Substitutions in a minibinder against a Letm1 RBD domain-containing protein

The target is a Letm1 RBD domain-containing protein from Hypocreomycetidae.

Target sequence: MVGAHVKGNLRMVFLDGDDRLLRRDGGLAALEPEEVRIACAERGVDVLGKGDGELRQRLGDWLRLTADEDPADRRRRMTVLLTTRVDNWPTTSNFALPEWHL

Starting binder: HHPYRFVRIIFLSFLEYAFDNGYISEEDAFEAVNKVNEAEGLEDRLDVAIELLEEAEKTQEKRNKKTGEANIEFKIAKKIFRELLKIAAELRR

The predicted pose of the binder on its target:
């Protein structure tokens, strides 16, 4: 219970730091195809059989959909995306956010 | 540029391992990630990660002296992580 919750949150906080760098101008563009593939896999995207162009689009969608000034809201957004298949991700950033529970 | 991305996965995996085995606390694990996230740029994140692993090793060795237990698994895991960091740095060239 506590251990799995801690590790899930630790992962989201770590990704949030990477995402800050990727959102800067040229951040995503500086990644090579293999790095994009890894970044997508870390964010719950099924990368098998997918080309670089599609994966860059999915990573870009992740960065746009998880953006928020409030760190807590960024984590709520990540939670939604991590629990939703990539094909069902919201199309706009105004989707409903869950409340956090323990 | 590119090797630094692989190192971050190994760093997080090592923190999770250390937390699971009681080598670091929940507070220490989040502090480590927060300090890495404060760094500007990928090279600085690697340097912070290395420093945090060194501090974790020192803390665990201090506990082992008090309890008389050896923490050989943590030393082995840290040595493996340092070797992976060296490989990543070499690939940067």
């Amino acid at each position: 219970m506590v251990g799995a919750h801690v590790k899930g949150n630790l992962r989201m906080v770590f990704l949030d730091g990477d995402d800050r760098l990727l959102r800067r101008d040229g951040g995503l563009a500086a990644l090579e195809p293999e790095e994009v593939r890894i970044a997508c896999a870390e964010r719950g995207v099924d990368v098998l059989g997918k080309g670089d162009g599609e994966l860059r689009q999915r990573l870009g969608d992740w960065l746009r959909l998880t953006a928020d000034e409030d760190p807590a809201d960024r984590r709520r957004r990540m939670t939604v995306l991590l629990t939703t298949r990539v094909d069902n991700w919201p199309t706009t950033s105004n989707f409903a956010l869950p409340e956090w529970h323990l | 540029h590119h090797p630094y991305r692989f190192v971050r996965i190994i760093f997080l995996s090592f923190l999770e391992y250390a937390f699971d085995n009681g080598y670091i606390s929940e507070e220490d694990a989040f502090e480590a990630v927060n300090k890495v996230n404060e760094a500007e740029g990928l090279e600085d994140r690697l340097d912070v990660a290395i420093e945090l692993l060194e501090e974790a090793e020192k803390t665990q060795e201090k506990r082992n002296k008090k309890t008389g237990e050896a923490n050989i698994e943590f030393k082995i895991a840290k040595k493996i992580f340092r070797e992976l960091l060296k490989i990543a740095a070499e690939l940067r060239r």

All structures and binding effects here come from computation and have yet to be confirmed by experiment.

Does F30D/N37A help or hurt binding? In the binder's second helix, F30 rests against target N9, L10 and V13, while N37 touches target G17 and hydrogen-bonds to target R20 and the V13 backbone. The pair is predicted to hurt greatly, so the starting design remains the baseline. The variant cannot be placed reliably on the target. A charged aspartate probably suits the nonpolar L10 and V13 poorly, and alanine has no side-chain hydrogen bond to offer.

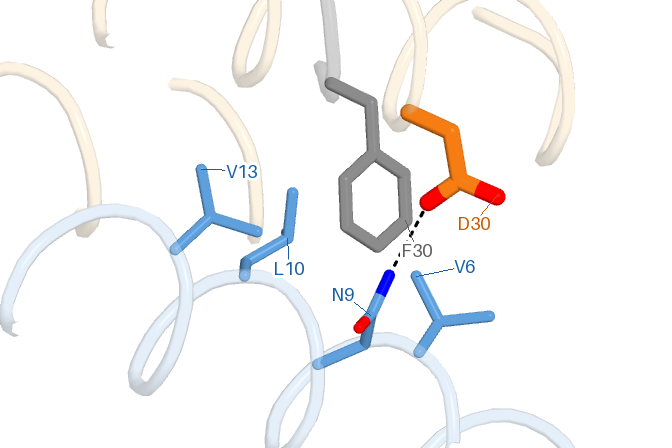
F30D beside target N9, L10 and V13, with the old side chain gray, the new one orange and target residues blue. Each close-up shows one of several predicted models, with close polar atoms joined by dashes; the discussion ignores those that don't recur across predictions.

What does L12K/N37K do to affinity? Binder L12, in the first helix, lies against target L10, R11 and F14, and binder N37 bonds to the target backbone. Predicted affinity falls sharply, and the baseline stays. No dependable pose emerges. Lysine at 12 would bring positive charge to a largely nonpolar patch beside an arginine, though losing the asparagine may matter too.

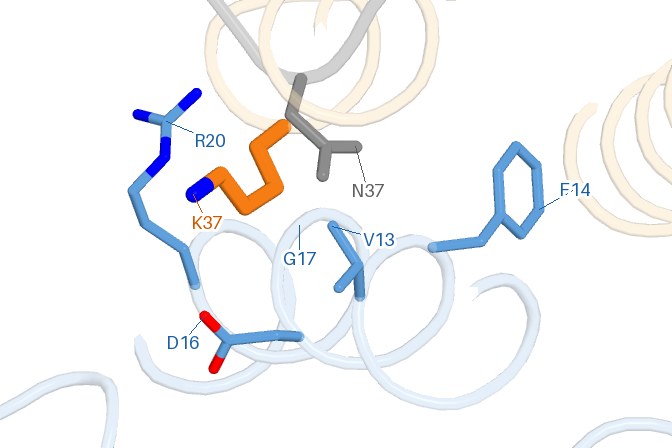
N37K laid onto the earlier design's pose, near target V13, G17 and R20.

How would binding shift with A29Y/V33W? Both binder residues sit in the second helix and touch target L10, and V33 also meets target V13 and F14. Binding is expected to weaken greatly, and neither substitution is kept. The arrangement of the complex becomes uncertain, perhaps because two large rings cannot fit where small side chains let the helices approach closely.

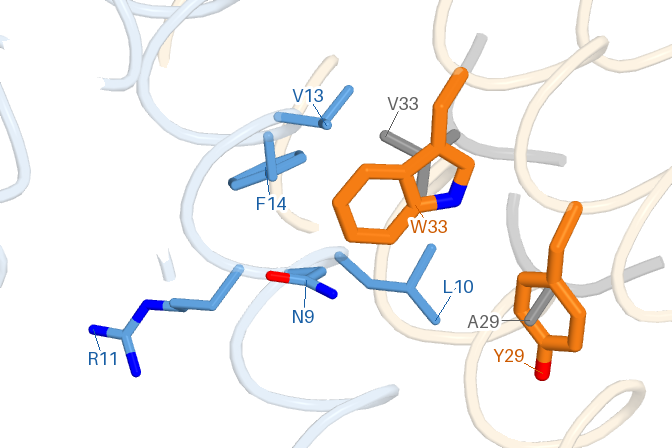
A29Y/V33W facing target L10, V13 and F14.

Is F30Y/E40Y a help or a hindrance? Binder F30 covers target N9, L10 and V13, and binder E40, in a loop, forms a salt bridge with target R24. It is a predicted hindrance, and the baseline stands. There is no trustworthy pose to inspect. Removing the charge that pairs with R24 is a possible cost, but this step cannot separate the two substitutions.

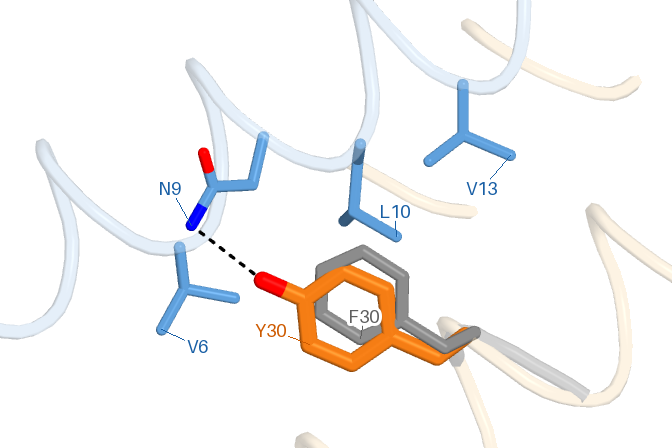
F30Y near target V6, N9, L10 and V13.

How does E16K/F30M affect affinity? Binder E16, in the first helix, leans on target K7, and binder F30 on target N9, L10 and V13. Computed affinity decreases, so the pair is dropped. The new contacts are uncertain. A lysine might repel target K7, and flexible methionine might cover the patch less well than a ring.

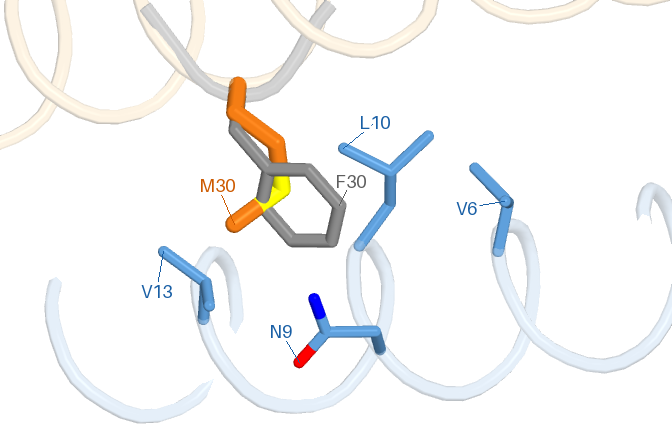
F30M with target N9, L10 and V13.

Which way would binding move with R5Y/E16R? Along the binder's first helix, R5 touches target L31 and E35, and E16 touches target K7. It would be expected to weaken, leaving the baseline unchanged. The model finds no convincing placement. Charge is a plausible reason, since the binder loses a positive group near target E35 and gains one near target K7.

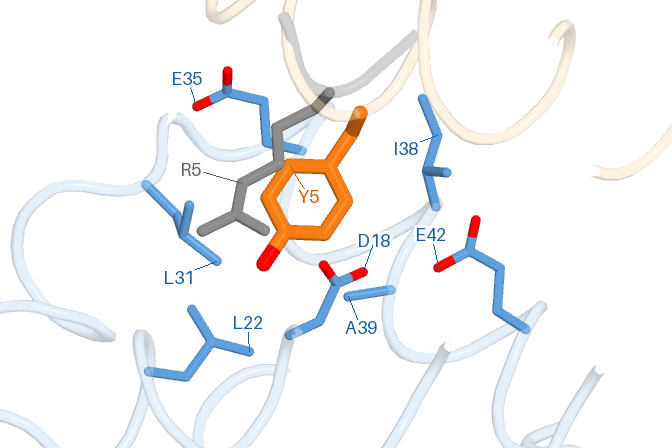
R5Y among target L31, E35 and I38.

Does R8W/F11L/E16W/E40Q hurt or help? Binder R8 forms salt bridges with target D18 and E42, lies near the like-charged target R43, and shares target F14 with binder F11. Binder E16 and E40 meet target K7 and R24, respectively. The set hurts predicted binding and is discarded. With the pose unresolved, lost salt bridges and added bulk are both candidate causes.

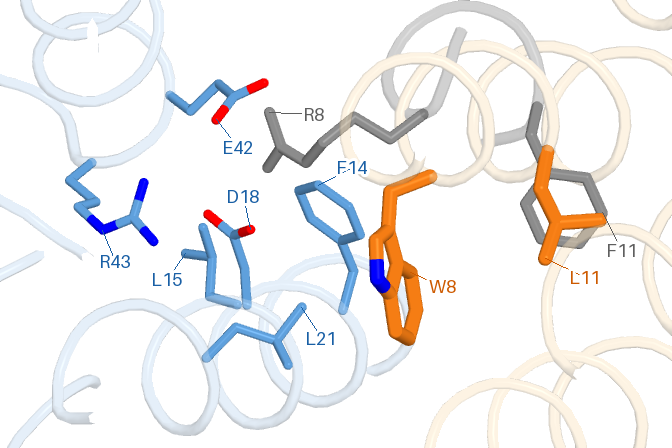
R8W/F11L around target F14, D18, E42 and R43.

What is the effect of F19R/N37K on affinity? Binder F19, in the first helix, lies over target V6 and K7, while binder N37 meets target V13, G17 and R20. Modelled affinity drops steeply, and the baseline holds. No reliable complex is obtained. Arginine would put like charge beside target K7, and lysine is probably too long to reproduce asparagine's bond to the target backbone.

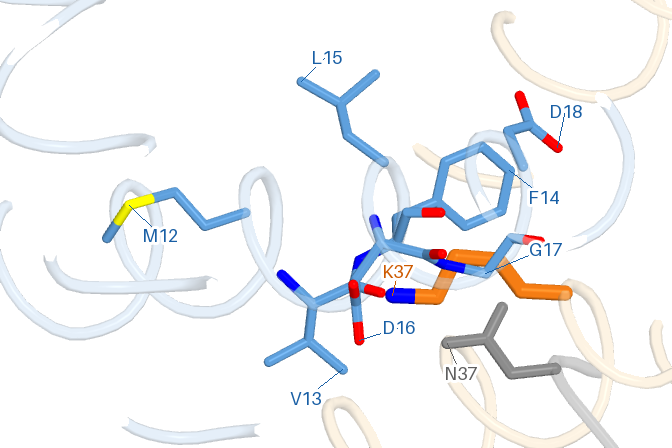
N37K superimposed on the earlier design's pose, beside target V13, F14 and G17.

How would binding respond to L15V/E26I? Binder L15, in the first helix, only grazes target L10, and binder E26, in the second, touches target V6. Predicted binding hardly shifts, so the baseline is retained. Both new residues make the same contacts as the old, while the backbone of binder A39 loses its hydrogen bond to target R20. These two positions appear fairly tolerant.

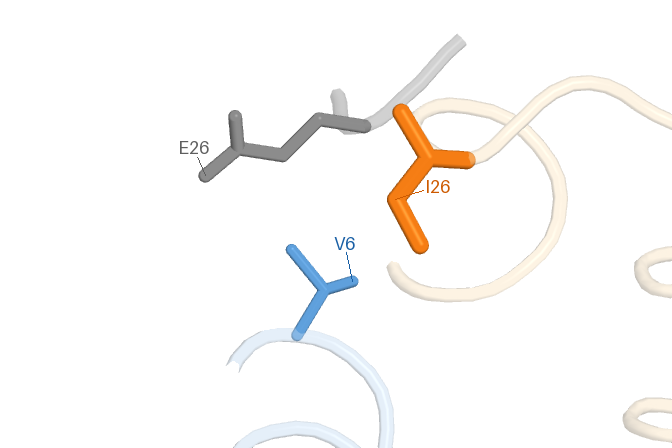
E26I next to target V6.

Does N37D/E40I favor or hinder binding? Binder N37 hydrogen-bonds to the backbone of target V13, and binder E40 pairs with target R24. It is predicted to hinder binding and is not carried forward. The binder's placement is doubtful. Aspartate resembles asparagine in shape but cannot donate a hydrogen bond to a backbone carbonyl, and isoleucine cannot form a salt bridge, so either could contribute.

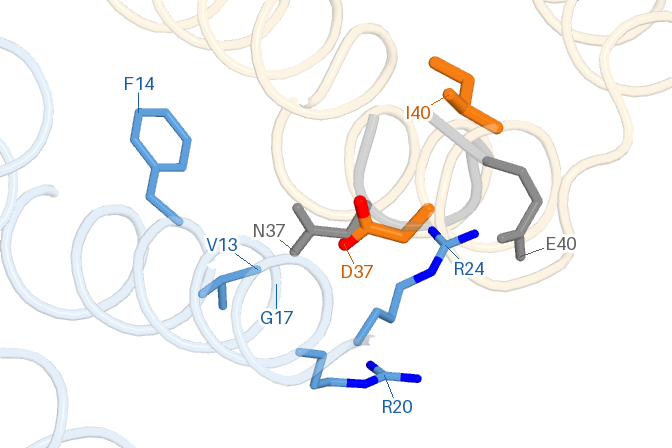
N37D/E40I alongside target V13, G17, R20 and R24.

What happens to affinity with R5K/A29I? Binder R5 rests on target L31 and E35, and binder A29 on target L10. Computed affinity decreases, and the starting design is still the baseline. The contacts cannot be read with confidence. Lysine preserves the charge, so crowding by isoleucine is a reasonable guess, although lysine's shorter reach may also count.

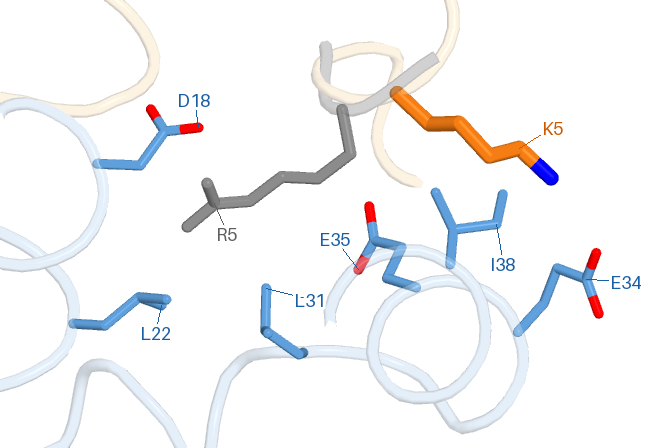
R5K near target L31, E34 and E35.

How would binding change if the binder took on R8S/F30Y? Binder R8 touches target F14 and bridges to target D18 and E42, close to target R43. Binder F30 lies on target N9, L10 and V13. Binding is predicted to strengthen, and this variant becomes the baseline. Y30 touches target N9 and L10 and adds a hydrogen bond to N9, while S8 keeps only target F14. Binder L12 and V33 lose target L10, and binder A39 loses its bond to target R20. The new hydrogen bond or relief of repulsion near R43 may explain the gain. Since F30Y fares worse alongside E40Y, its partner substitution seems to matter.

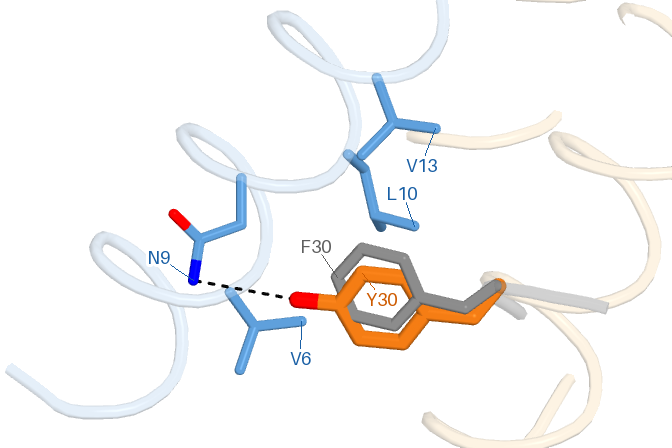
F30Y against target N9, L10 and V13.

Does I9S/E16L help or hurt? In this baseline's first helix, I9 touches target I38, while E16 touches target K7 and forms a salt bridge with target R11. It helps predicted binding, and both substitutions join the baseline. S9 hydrogen-bonds to target E42, and L16 lies against target K7 and L10. A hydroxyl plausibly suits the acidic neighbor, while leucine can rest along the hydrocarbon part of lysine, perhaps offsetting the lost salt bridge.

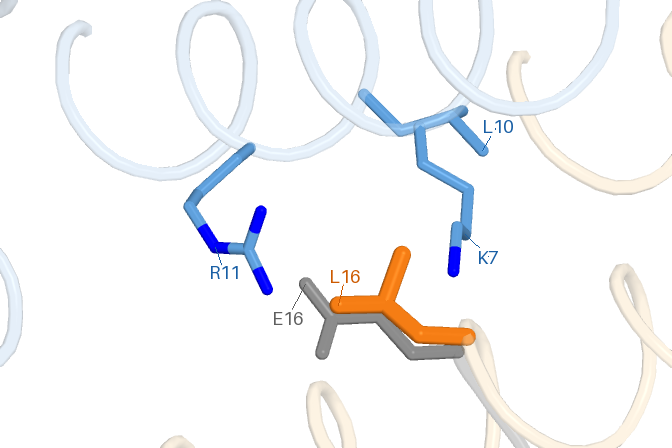
E16L beside target K7, L10 and R11.

How does H2L/S8R/L12F/R45A alter affinity? Binder H2, in the opening loop, skims target A30 and E35. Binder S8 and L12 touch target F14, and binder R45, in the third helix, just reaches target L21. Predicted affinity increases, and all four are carried forward. L2 meets target E35, F12 spans target L10, R11 and F14, and A45 makes no lasting contact. R8 touches target F14, D18 and L21, bonding to the F14 backbone and forming a salt bridge with D18. Binder F6 and L16 lose target E35 and L10, respectively. The restored arginine no longer sits close to target R43, which may make it more useful, but no single substitution can take the credit.

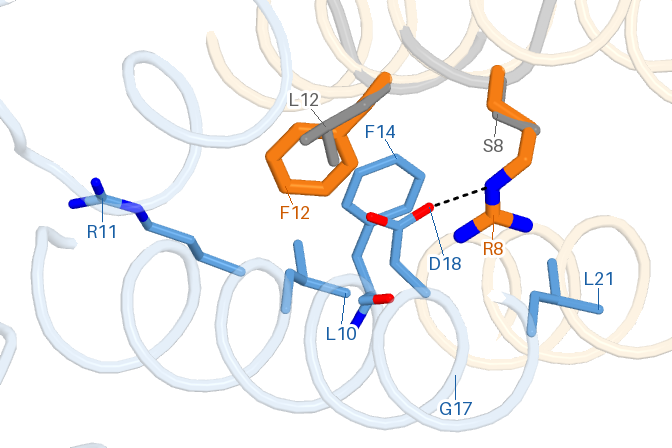
S8R/L12F with target L10, R11, F14, D18 and L21.

Where would R5M/S9N/F19M/N37M take binding? Binder R5 now pairs with target D18 and touches target L22, near target R43. Binder S9 bonds to target E42, binder F19 covers target V6 and K7, and binder N37 bonds to target V13 and R20. Binding is expected to weaken greatly, so the baseline stays. The pose is too uncertain to interpret, but giving up a salt bridge and disturbing hydrogen bonds at once is a likely cause.

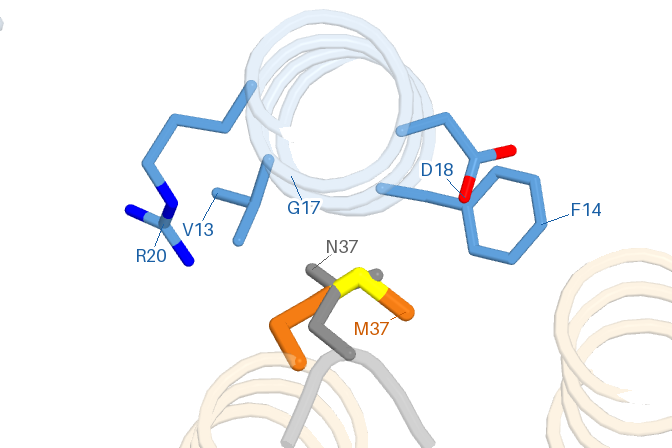
N37M near target V13, G17 and R20.

Does F12L/R63K hurt or help binding? Binder F12 spans target L10, R11 and F14, whereas binder R63, in the third helix, has no consistent target contact. It is predicted to do neither, and the baseline is kept. L12 touches only target F14, K63 stays unengaged, and binder L16 regains target L10. That neighbor may compensate for the smaller side chain, suggesting that the ring at 12 is dispensable.

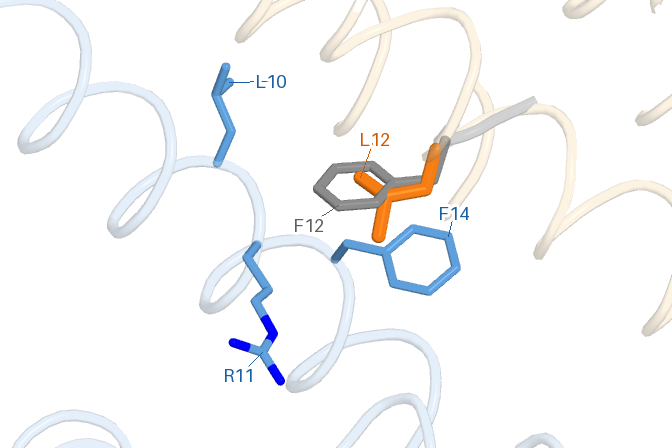
F12L facing target L10, R11 and F14.

What effect does E26Q/E40D have on affinity? Binder E26 touches target V6, and binder E40 has no stable partner in this baseline. There is no discernible effect on computed affinity, and neither substitution is adopted. Q26 still meets target V6 and D40 remains free, so the contact at 26 probably does not depend on charge.

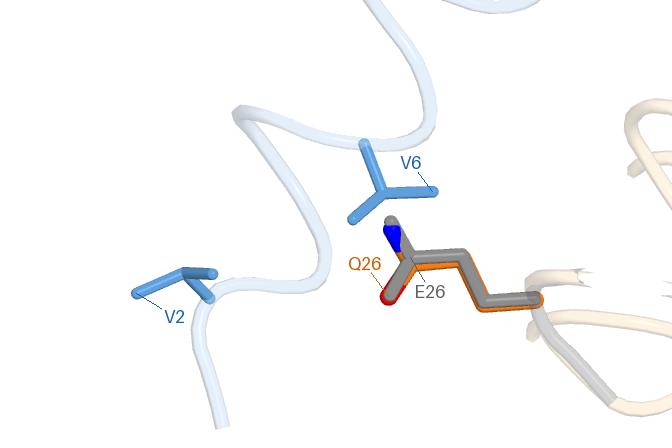
E26Q with target V2 and V6.

How would binding shift with R8K/L16F? Binder R8 engages target F14, D18 and L21, and binder L16 touches target K7. Predicted binding stays about level, and the baseline is unchanged. K8 keeps target F14 and the D18 salt bridge but loses the backbone bond and L21, while F16 reaches target K7 and L10. Binder L2 gains target E34, binder Y4 loses target L21, and binder S9 loses its bond to target E42. The gains and losses may roughly cancel.

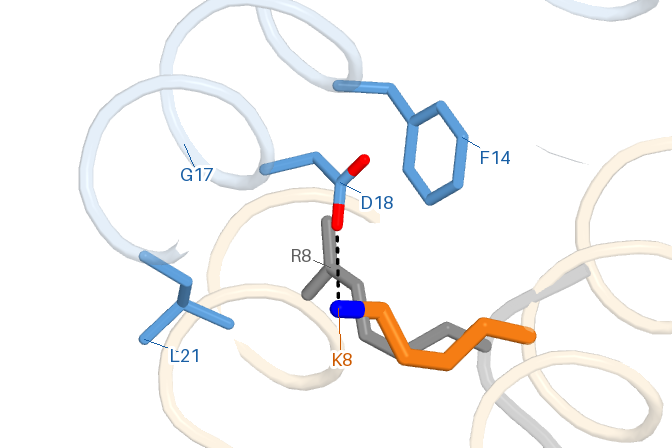
R8K beside target F14, D18 and L21.

The best design overall carries H2L/I9S/L12F/E16L/F30Y/R45A, with R8 restored. It is predicted to bind far better than the start, through a confidently modelled interface.

Final binder: HLPYRFVRSIFFSFLLYAFDNGYISEEDAYEAVNKVNEAEGLEDALDVAIELLEEAEKTQEKRNKKTGEANIEFKIAKKIFRELLKIAAELRR

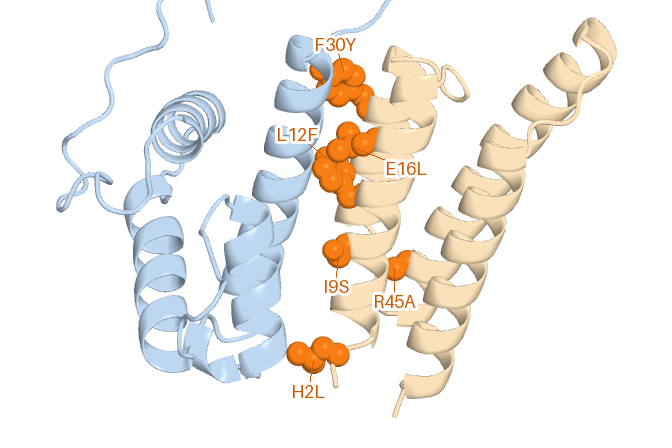
The whole final complex, with the target pale blue, the binder pale orange and side chains that differ from the start as orange spheres.

The predictions favor a binder that covers the target's helical stripe of V6, L10, V13 and F14 with mostly nonpolar side chains. On the binder, that means leucine or phenylalanine at 12 and 16, phenylalanine at 19, compact residues at 29 and 33, and a tyrosine at 30 that can also bond to target N9.

Around that stripe, they favor well-placed polar groups: binder N37 against the target V13 backbone, positive residues at binder 5 and 8 near target D18, binder S9 near target E42, and binder D20 opposite target K7. Every variant replacing N37 has weaker predicted binding, whereas binder position 26 accepts charged, polar or nonpolar residues.

They disfavor charge at binder 12, 19 or 30, positive charge at 16, and bulk at 29 and 33. Because every step combines substitutions, these preferences for single positions remain inferences.